# Refining a nanobody against Jumonji domain containing 8

The target is Jumonji domain containing 8 from Neognathae, the group that includes most living birds; the sequence used here may cover only one domain. The site combines a helical stretch rich in leucine and histidine with neighboring strands and loops, offering both nonpolar surfaces and charged side chains.

Target sequence: MEQLNGAVAFGIAGSGSGVPFHWHGPGYSEVIFGRKRWFLYPPDKTPHFHPNETTLAWLHHTYPALPLAERPLECTLRPGEVLYFPDRWWHATLNLDTSVFISTFLG

The binder is a nanobody of 117 residues, numbered sequentially along the chain.

Starting nanobody: QVQLAESGGGLVQPGGSLRLSCSASGGFSDFFLVGWYRQAPGKQRELVASILSNSEGGTNYADSVKGRFTISRDNVEKRVYLEMNNLKPEDTAVYYCNAFRNSDDYWGQGTQVTVSS

Predicted complex (target, then binder):
């Protein structure tokens, strides 16, 4: 049996909050309550963002001006759905509602 | 095929009010970000206000309209509104609805707002 290493993070966050673009090791995330929108880029495609900008501000000011070829992969995660984020993929999140979520980090 | 349509524009005196409406063929259920933009003659298009899907606090306003304009959603009628109060001559512009779905955005044809005595 292969040994699984994981850390679990539990969170509650209000509508309009989120985590700006960053990357880390692989894992998966689940929303228990609310809706969370994810924006992802592969490791070799650095997102255009400003370091001090919240995801909400990025969505209002930067995201609409992105060239078509530089737009992210996106999805809205709802209760009962799980998102796998691969190793070193860039991601940013925005809570569309007050959300309860659990993330498991695999490596 | 998504089509956005704006309505509610017109001629109004300074200090007056208008309510703009944007509808989407098939509604806004798959859209996460909807915004109102405006373009005055000889100027670049600028963001006026934007709203996240079903967000309690996901609104944003240009400084020039804060306290006077309100963006809102009506999921029952599948519309997004811009309520404009205390209108000024500098608010004169064509107002456009813009909406994002799955990294694609869509624009309406625009509705003229003219603030003049």
């Amino acid at each position: 049996m292969e040994q699984l290493n994981g850390a679990v993070a539990f969170g509650i966050a209000g509508s309009g909050s989120g985590v700006p673009f960053h990357w880390h090791g692989p894992g998966y995330s689940e929303v228990i309550f609310g809706r969370k929108r994810w924006f992802l880029y592969p490791p070799d495609k650095t997102p255009h963002f400003h370091p001090n900008e919240t995801t909400l501000a990025w969505l209002h000011h930067t995201y609409p001006a992105l060239p078509l070829a530089e737009r992210p992969l996106e999805c809205t995660l709802r209760p009962g759905e799980v998102l796998y984020f691969p190793d070193r993929w860039w991601h940013a999140t925005l809570n569309l509602d007050t959300s309860v979520f659990i993330s498991t980090f695999l490596g | 095929q998504v089509q956005l349509a704006e309505s509610g524009g017109g001629l109004v005196q300074p200090g007056g009010s208008l309510r703009l409406s944007c509808s989407a063929s098939g509604g806004f259920s798959d859209f996460f970000l909807v915004g109102w933009y405006r373009q005055a003659p000889g100027k670049q298009r600028e963001l006026v206000a934007s709203i996240l899907s079903n967000s309690e606090g996901g609104t944003n306003y240009a400084d020039s309209v804060k306290g006077r304009f309100t963006i809102s959603r009506d999921n029952v009628e599948k519309r997004v509104y811009l309520e404009m109060n205390n209108l000024k001559p500098e608010d004169t512009a064509v107002y456009y609805c813009n909406a994002f779905r799955n990294s694609d955005d869509y624009w309406g044809q625009g509705t003229q707002v003219t603030v003049s005595s």

Every structure and change in binding described here is computed by a prediction model, with no laboratory measurement behind it.

At the start, the binder's CDR1 loop rests Phe32 on target Arg37 and Leu59, and Leu33 on target Leu59 and His60. In CDR2, Ser50 hydrogen-bonds to target His60, while in CDR3, Asp105 forms a salt bridge with target Arg71. Each mutant is built on and compared with the baseline, the best design so far. Substitutions always refer to the binder.

## CDR3 and the target's helical stretch

The first mutant is F100H/S103G, both in CDR3. Binder Phe100 lies against target Tyr63, and Ser103 makes a backbone hydrogen bond to target Arg71. The result is a large predicted gain, and both substitutions enter the baseline. His100 contacts target Leu59 as well as Tyr63, while Gly103 only brushes the surface. Nearby, binder Asn102 gains a hydrogen bond to target Arg37 and Asp105 reaches target Tyr63, though binder Leu52 leaves target Leu94. A smaller ring and a flexible glycine may let the loop settle more closely, but their contributions cannot be separated.

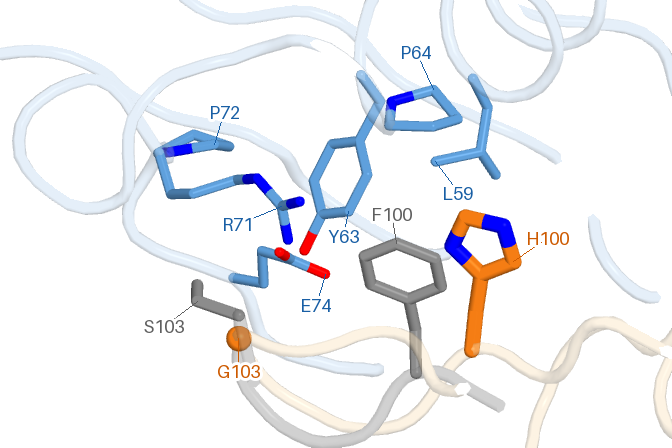
F100H/S103G near target Leu59, Tyr63 and Arg71, with old side chains in gray, new ones in orange and target residues in blue. Throughout, dashed lines are the polar contacts of just the one model drawn; the description keeps to bonds found in a majority of the models.

## CDR1 and CDR2 across the site

L33T/N54E alters both of the other loops. In the new baseline, binder Leu33 sits on target Leu56 and Leu59, and Asn54 hydrogen-bonds to target Asp97. This mutant is much less likely to bind, by the model, which cannot place it reliably. Threonine offers less nonpolar surface to the two leucines, and glutamate would bring a negative charge toward an aspartate. Either could be responsible.

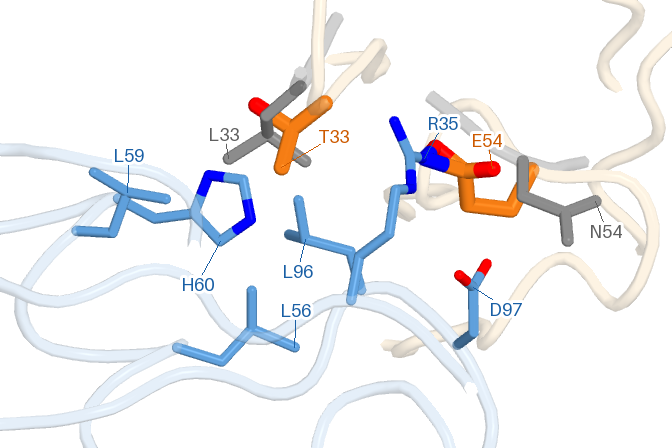
L33T/N54E with target Leu56, Leu59 and Asp97.

Next comes F32Y/S50N. Binder Phe32 nestles among target Arg37, Phe39, Leu59 and Leu96, while Ser50 touches and hydrogen-bonds to target His60. The pair ranks far lower, with no dependable binding geometry. Tyrosine's hydroxyl may be hard to accommodate in these largely nonpolar surroundings, though this mutant alone cannot tell the two substitutions apart.

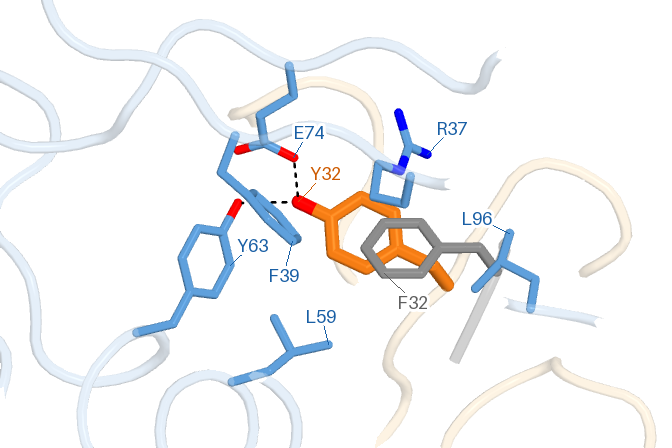
F32Y among target Arg37, Phe39, Leu59 and Leu96.

L52K/N54I stays within CDR2, replacing a leucine that contacts target Ser15 and Leu96 and the asparagine bonded to target Asp97. The calculation strongly disfavors it and leaves its position uncertain. Lysine would put a charge on a partly nonpolar surface, and isoleucine has no side-chain group for hydrogen bonding.

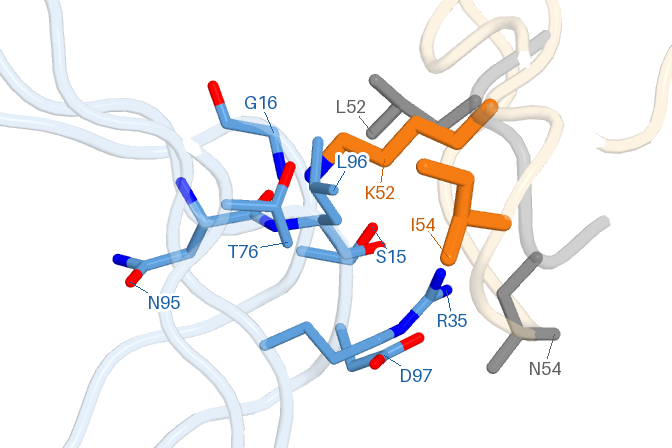
L52K/N54I, overlaid on the baseline pose, near target Ser15, Leu96 and Asp97.

L52R/R101H replaces the same leucine, along with a CDR3 arginine that only grazes target Arg37 and Glu74. The predicted loss is large, and again no trustworthy complex emerges. Since binder Arg101 makes so little contact, suspicion falls on position 52, where both positively charged replacements have accompanied steep drops.

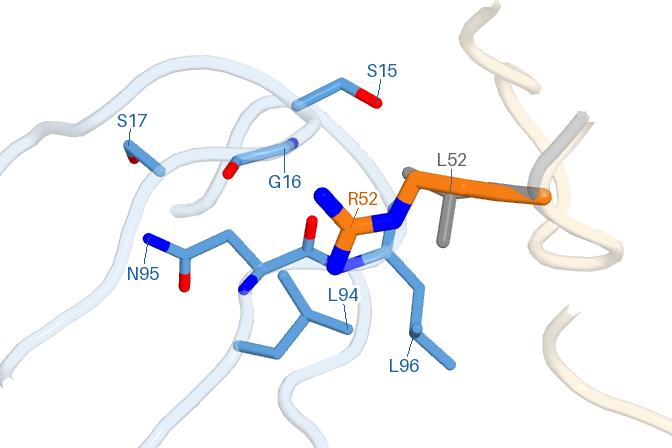
L52R, superimposed on the baseline pose, beside target Ser15, Leu94 and Leu96.

In G58A/H100W, the outgoing CDR2 glycine is only just within reach of target Ser15, and the CDR3 histidine lies on target Leu59 and Tyr63. This mutant is predicted to bind more weakly. The nanobody shifts, bringing Ala58 onto target Leu56 and Trp100 onto target Tyr63, Pro64 and Arg71. Other contacts form, including a backbone bond between binder Ser55 and target Leu96. However, binder Phe32 leaves target Leu96, Leu33 leaves target Leu56, and framework Tyr37 loses its bond to the backbone of target His60. The bulky tryptophan may force a less favorable fit, although the contacts alone do not settle this.

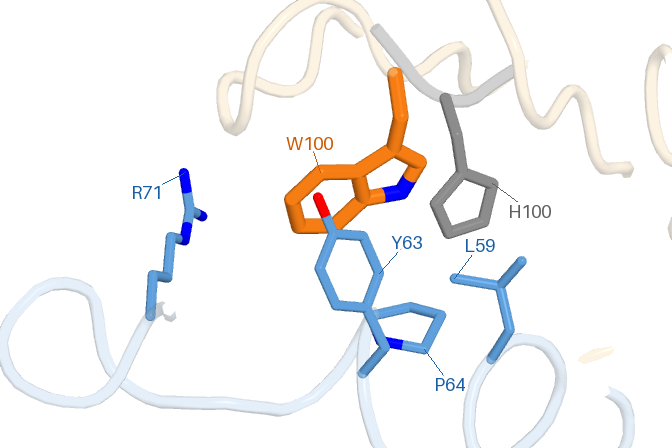
H100W with target Leu59, Tyr63, Pro64 and Arg71.

L33F/N102R enlarges two binder residues: Leu33, resting on target Leu56 and Leu59, and Asn102, hydrogen-bonded to target Arg37. It ranks far below the baseline and has no reliable placement. An arginine facing another arginine would be expected to repel it, and phenylalanine may fit the helical surface less well than leucine.

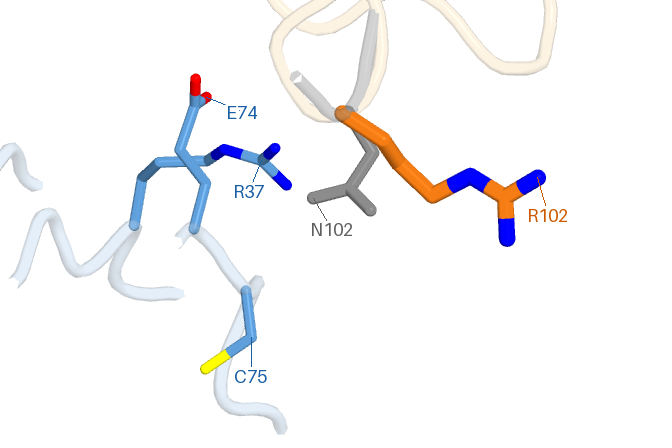
N102R, overlaid on the baseline pose, near target Arg37 and Glu74.

## CDR2 between the target's helical stretch and loops

S50N/N54T changes the binder serine bonded to target His60 and the asparagine bonded to target Asp97. The mutant is predicted to bind more tightly, and both substitutions are carried forward. In a shifted pose, Asn50 hydrogen-bonds to both the side chain and the backbone of target His60, while Thr54 rests on target Leu96. Binder Phe32 and Leu33 gain target Tyr63, with Phe32 giving up target Leu96 and Leu33 giving up target Leu56 and Leu59. Binder Leu52 now reaches target Leu56.

Asparagine's amide can both donate and accept hydrogen bonds, which plausibly suits this histidine. Because S50N also appears in F32Y/S50N, that earlier loss probably reflects the tyrosine or the combination. The bond from position 54 to target Asp97 also appears dispensable.

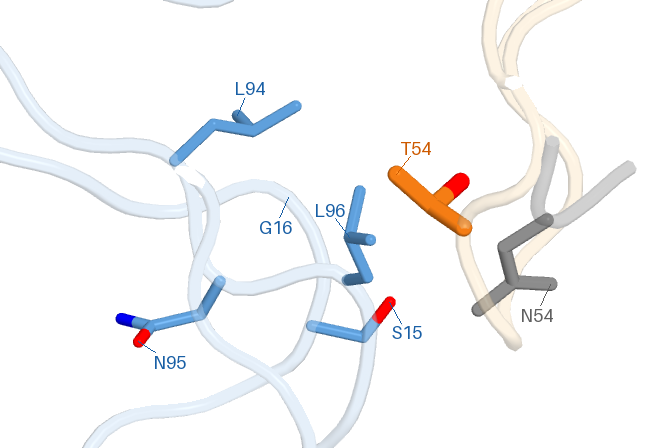
N54T near target Ser15, Leu94 and Leu96, with the previous binder superimposed on the new pose.

F32L/G58D follows. Binder Phe32 now contacts target Arg37, Phe39, Leu59 and Tyr63, and Gly58 has only a glancing contact with target His60. The calculation favors this pair, which joins the baseline. Leu32 retains all of those partners except Leu59, and Asp58 lies against target Leu56. Binder Leu33 and His100 both gain target Pro64. A smaller nonpolar residue at 32 may let the loops sit closer to the helical stretch. Aspartate beside leucine has no obvious chemical advantage, so its role is unclear.

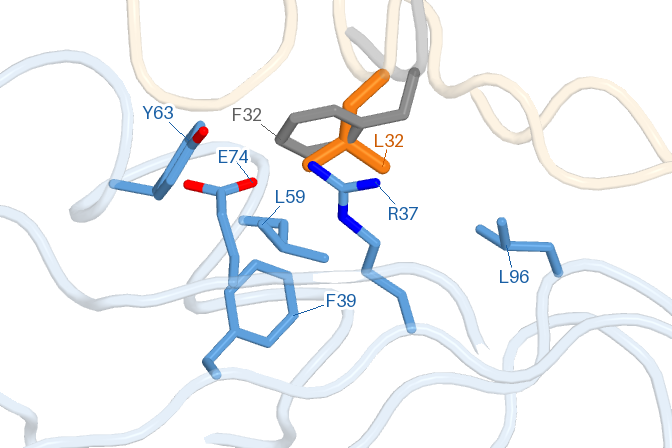
F32L with target Arg37, Phe39, Leu59 and Tyr63.

T54L/H100F makes two sites more hydrophobic. Binder Thr54 touches target Leu96, and His100 touches target Tyr63 and Pro64. A large predicted loss follows, with no well-defined complex. Extra nonpolar surface is not enough here: leucine may crowd the target loop, and restoring phenylalanine at 100 may undo part of the first mutant's gain.

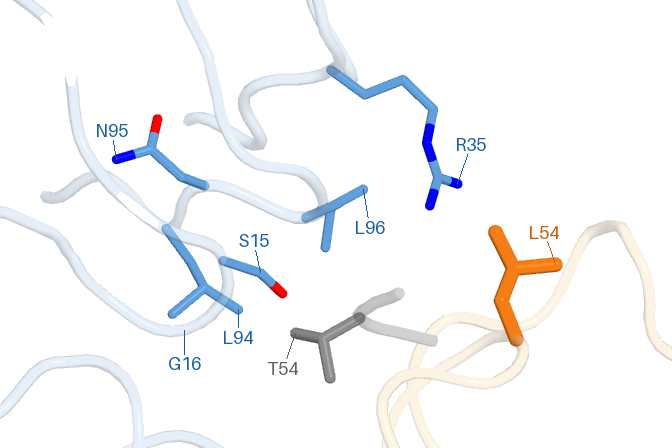
T54L, placed on the baseline pose, near target Arg35, Leu94 and Leu96.

N50W/D105Q addresses two polar contacts, the bonds from binder Asn50 to target His60 and the salt bridge from Asp105 to target Arg71. By the model, this mutant is far less likely to bind. Trp50 lies on target Pro64 without the histidine bonds, and Gln105 still touches target Arg71 but cannot form a salt bridge. Binder Leu33 also loses target Pro64, and Leu52 loses target Leu56. Exchanging specific polar interactions for simple contact probably explains the drop.

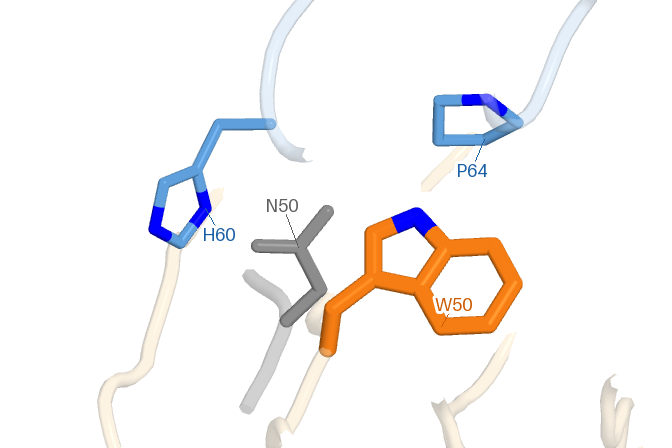
N50W beside target His60 and Pro64.

L52Q/E56F changes binder Leu52, now lying across target Leu56, Leu59 and His60, and binder Glu56, which contacts target Ser15. It is strongly disfavored, and the model cannot settle on a placement. Glutamine is uncharged, so the pattern at 52 may reflect a need for nonpolar packing, though a phenylalanine beside the small target serine could also contribute.

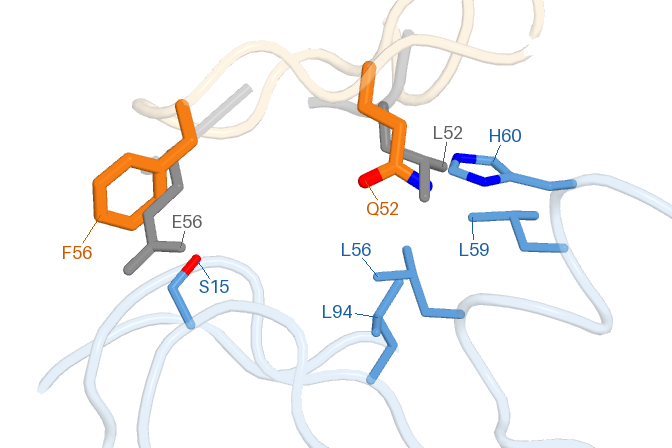
L52Q/E56F with target Ser15, Leu56, Leu59 and His60.

## The target loops around Ser15, Arg71 and Leu96

S55T/D104E makes two conservative changes. Binder Ser55 hydrogen-bonds to target Ser15 through both backbone and side chain, pairs backbones with target Leu96 and touches target Asp97. Binder Asp104 merely skims target Arg71. The ranking is essentially unchanged, so the baseline stays. Thr55 keeps the backbone bonds and trades the side-chain bond to target Ser15 for bonds to target Asp97 and the Leu96 backbone, while Glu104 remains peripheral. The exchange seems roughly even.

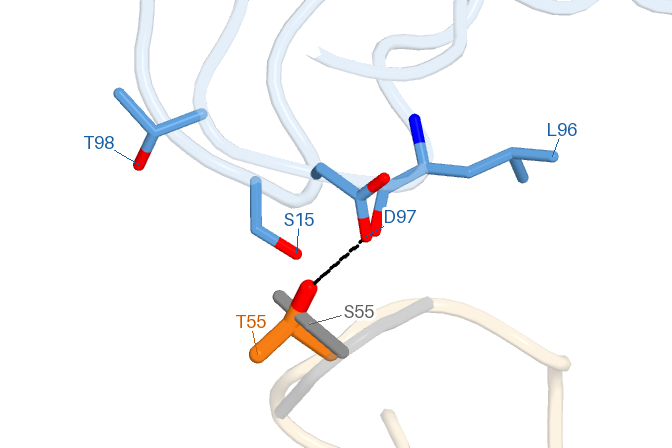
S55T with target Ser15, Leu96 and Asp97.

N50P/T59N replaces the binder asparagine bonded to target His60 and a CDR2 threonine at the fringe of the same histidine. The mutant ranks far lower and yields no credible complex. Proline is the likelier cause, since it cannot reproduce the amide's hydrogen bonds and may distort the start of CDR2.

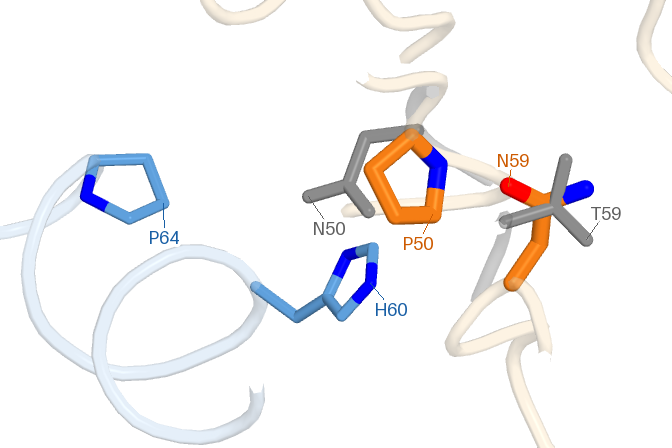
N50P/T59N, overlaid on the baseline pose, near target His60 and Pro64.

S53P/S55T changes binder Ser53, whose backbone bonds to target Arg35, and again Ser55, between target Ser15 and Leu96. Predicted binding stays about level, and neither substitution is adopted. Pro53 preserves the backbone bond and Thr55 repeats its earlier pattern, although binder Leu52 loses target Leu56. Position 53 probably tolerates proline because its contact does not rely on the side chain.

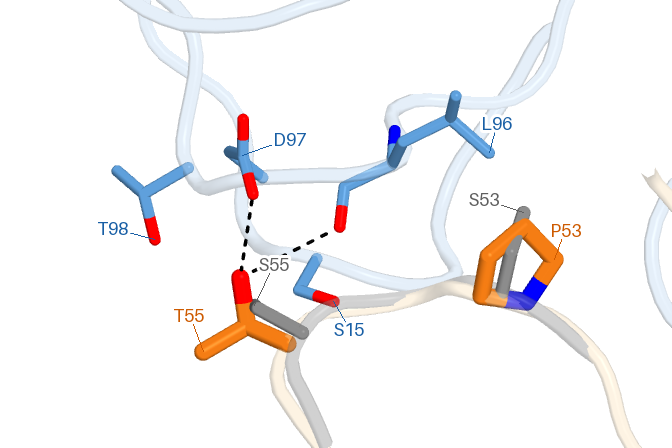
S53P/S55T near target Ser15, Leu96 and Asp97.

T54F/D105Y puts aromatic rings in place of binder Thr54, on target Leu96, and Asp105, paired with target Arg71. It is predicted to bind much more weakly. Phe54 reaches target Leu94 and Leu96, Tyr105 touches target Arg71 and bonds to the Tyr63 backbone, and binder Leu32 regains target Leu59. Yet the salt bridge disappears, as do the backbone bonds from binder Ser53 to target Arg35 and from Ser55 to target Leu96. Ser55 also leaves target Asp97. The large ring at 54 may push CDR2 away from these partners.

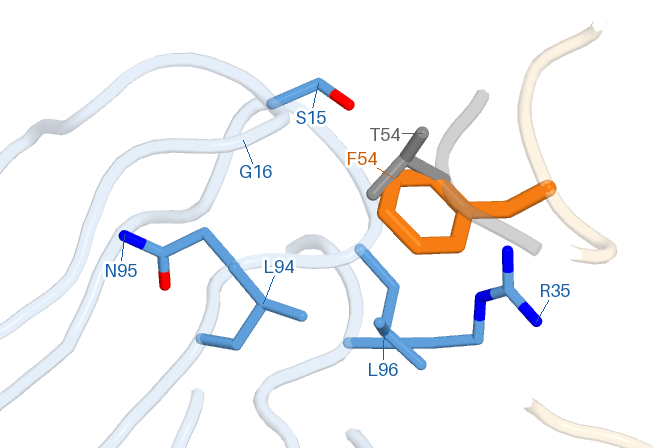
T54F with target Arg35, Leu94 and Leu96.

## The whole interface

The best design is the baseline established by F32L/G58D, carrying F32L/S50N/N54T/G58D/F100H/S103G in all. It ranks far above the starting nanobody, and its predicted interface is confident.

Final nanobody: QVQLAESGGGLVQPGGSLRLSCSASGGFSDFLLVGWYRQAPGKQRELVANILSTSEGDTNYADSVKGRFTISRDNVEKRVYLEMNNLKPEDTAVYYCNAHRNGDDYWGQGTQVTVSS

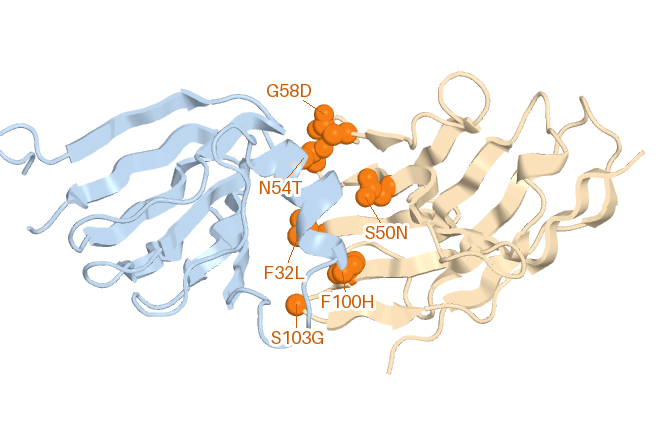
The final complex, with the target in pale blue, the binder in pale orange and side chains that differ from the start as orange spheres.

Because substitutions come in pairs, preferences at single positions remain inferences. Along the target's helical stretch, the predictions favor leucines at binder 32, 33 and 52, covering target Leu56, Leu59, Tyr63 and Pro64 and reaching Phe39 on a strand. They favor asparagine at 50 to bond with target His60, and histidine at 100 against target Tyr63 and Pro64. Aspartate at 58 is accommodated beside target Leu56.

At the target's loops, the calculation prefers a compact threonine at binder 54, serine or threonine at 55, and intact backbone bonds to target Ser15, Arg35 and Leu96. Facing target Arg71, it favors aspartate at 105 for the salt bridge, with glycine at 103 supplying a backbone bond.

The predictions argue against polar or charged residues at binder 52, larger side chains at 54, tyrosine at 32, and tryptophan or phenylalanine at 100. They also discourage replacing Leu33, placing arginine at 102, or giving up the His60 hydrogen bonds or the Arg71 salt bridge. Overall, they favor modest side chains that fit closely while keeping the polar contacts in place.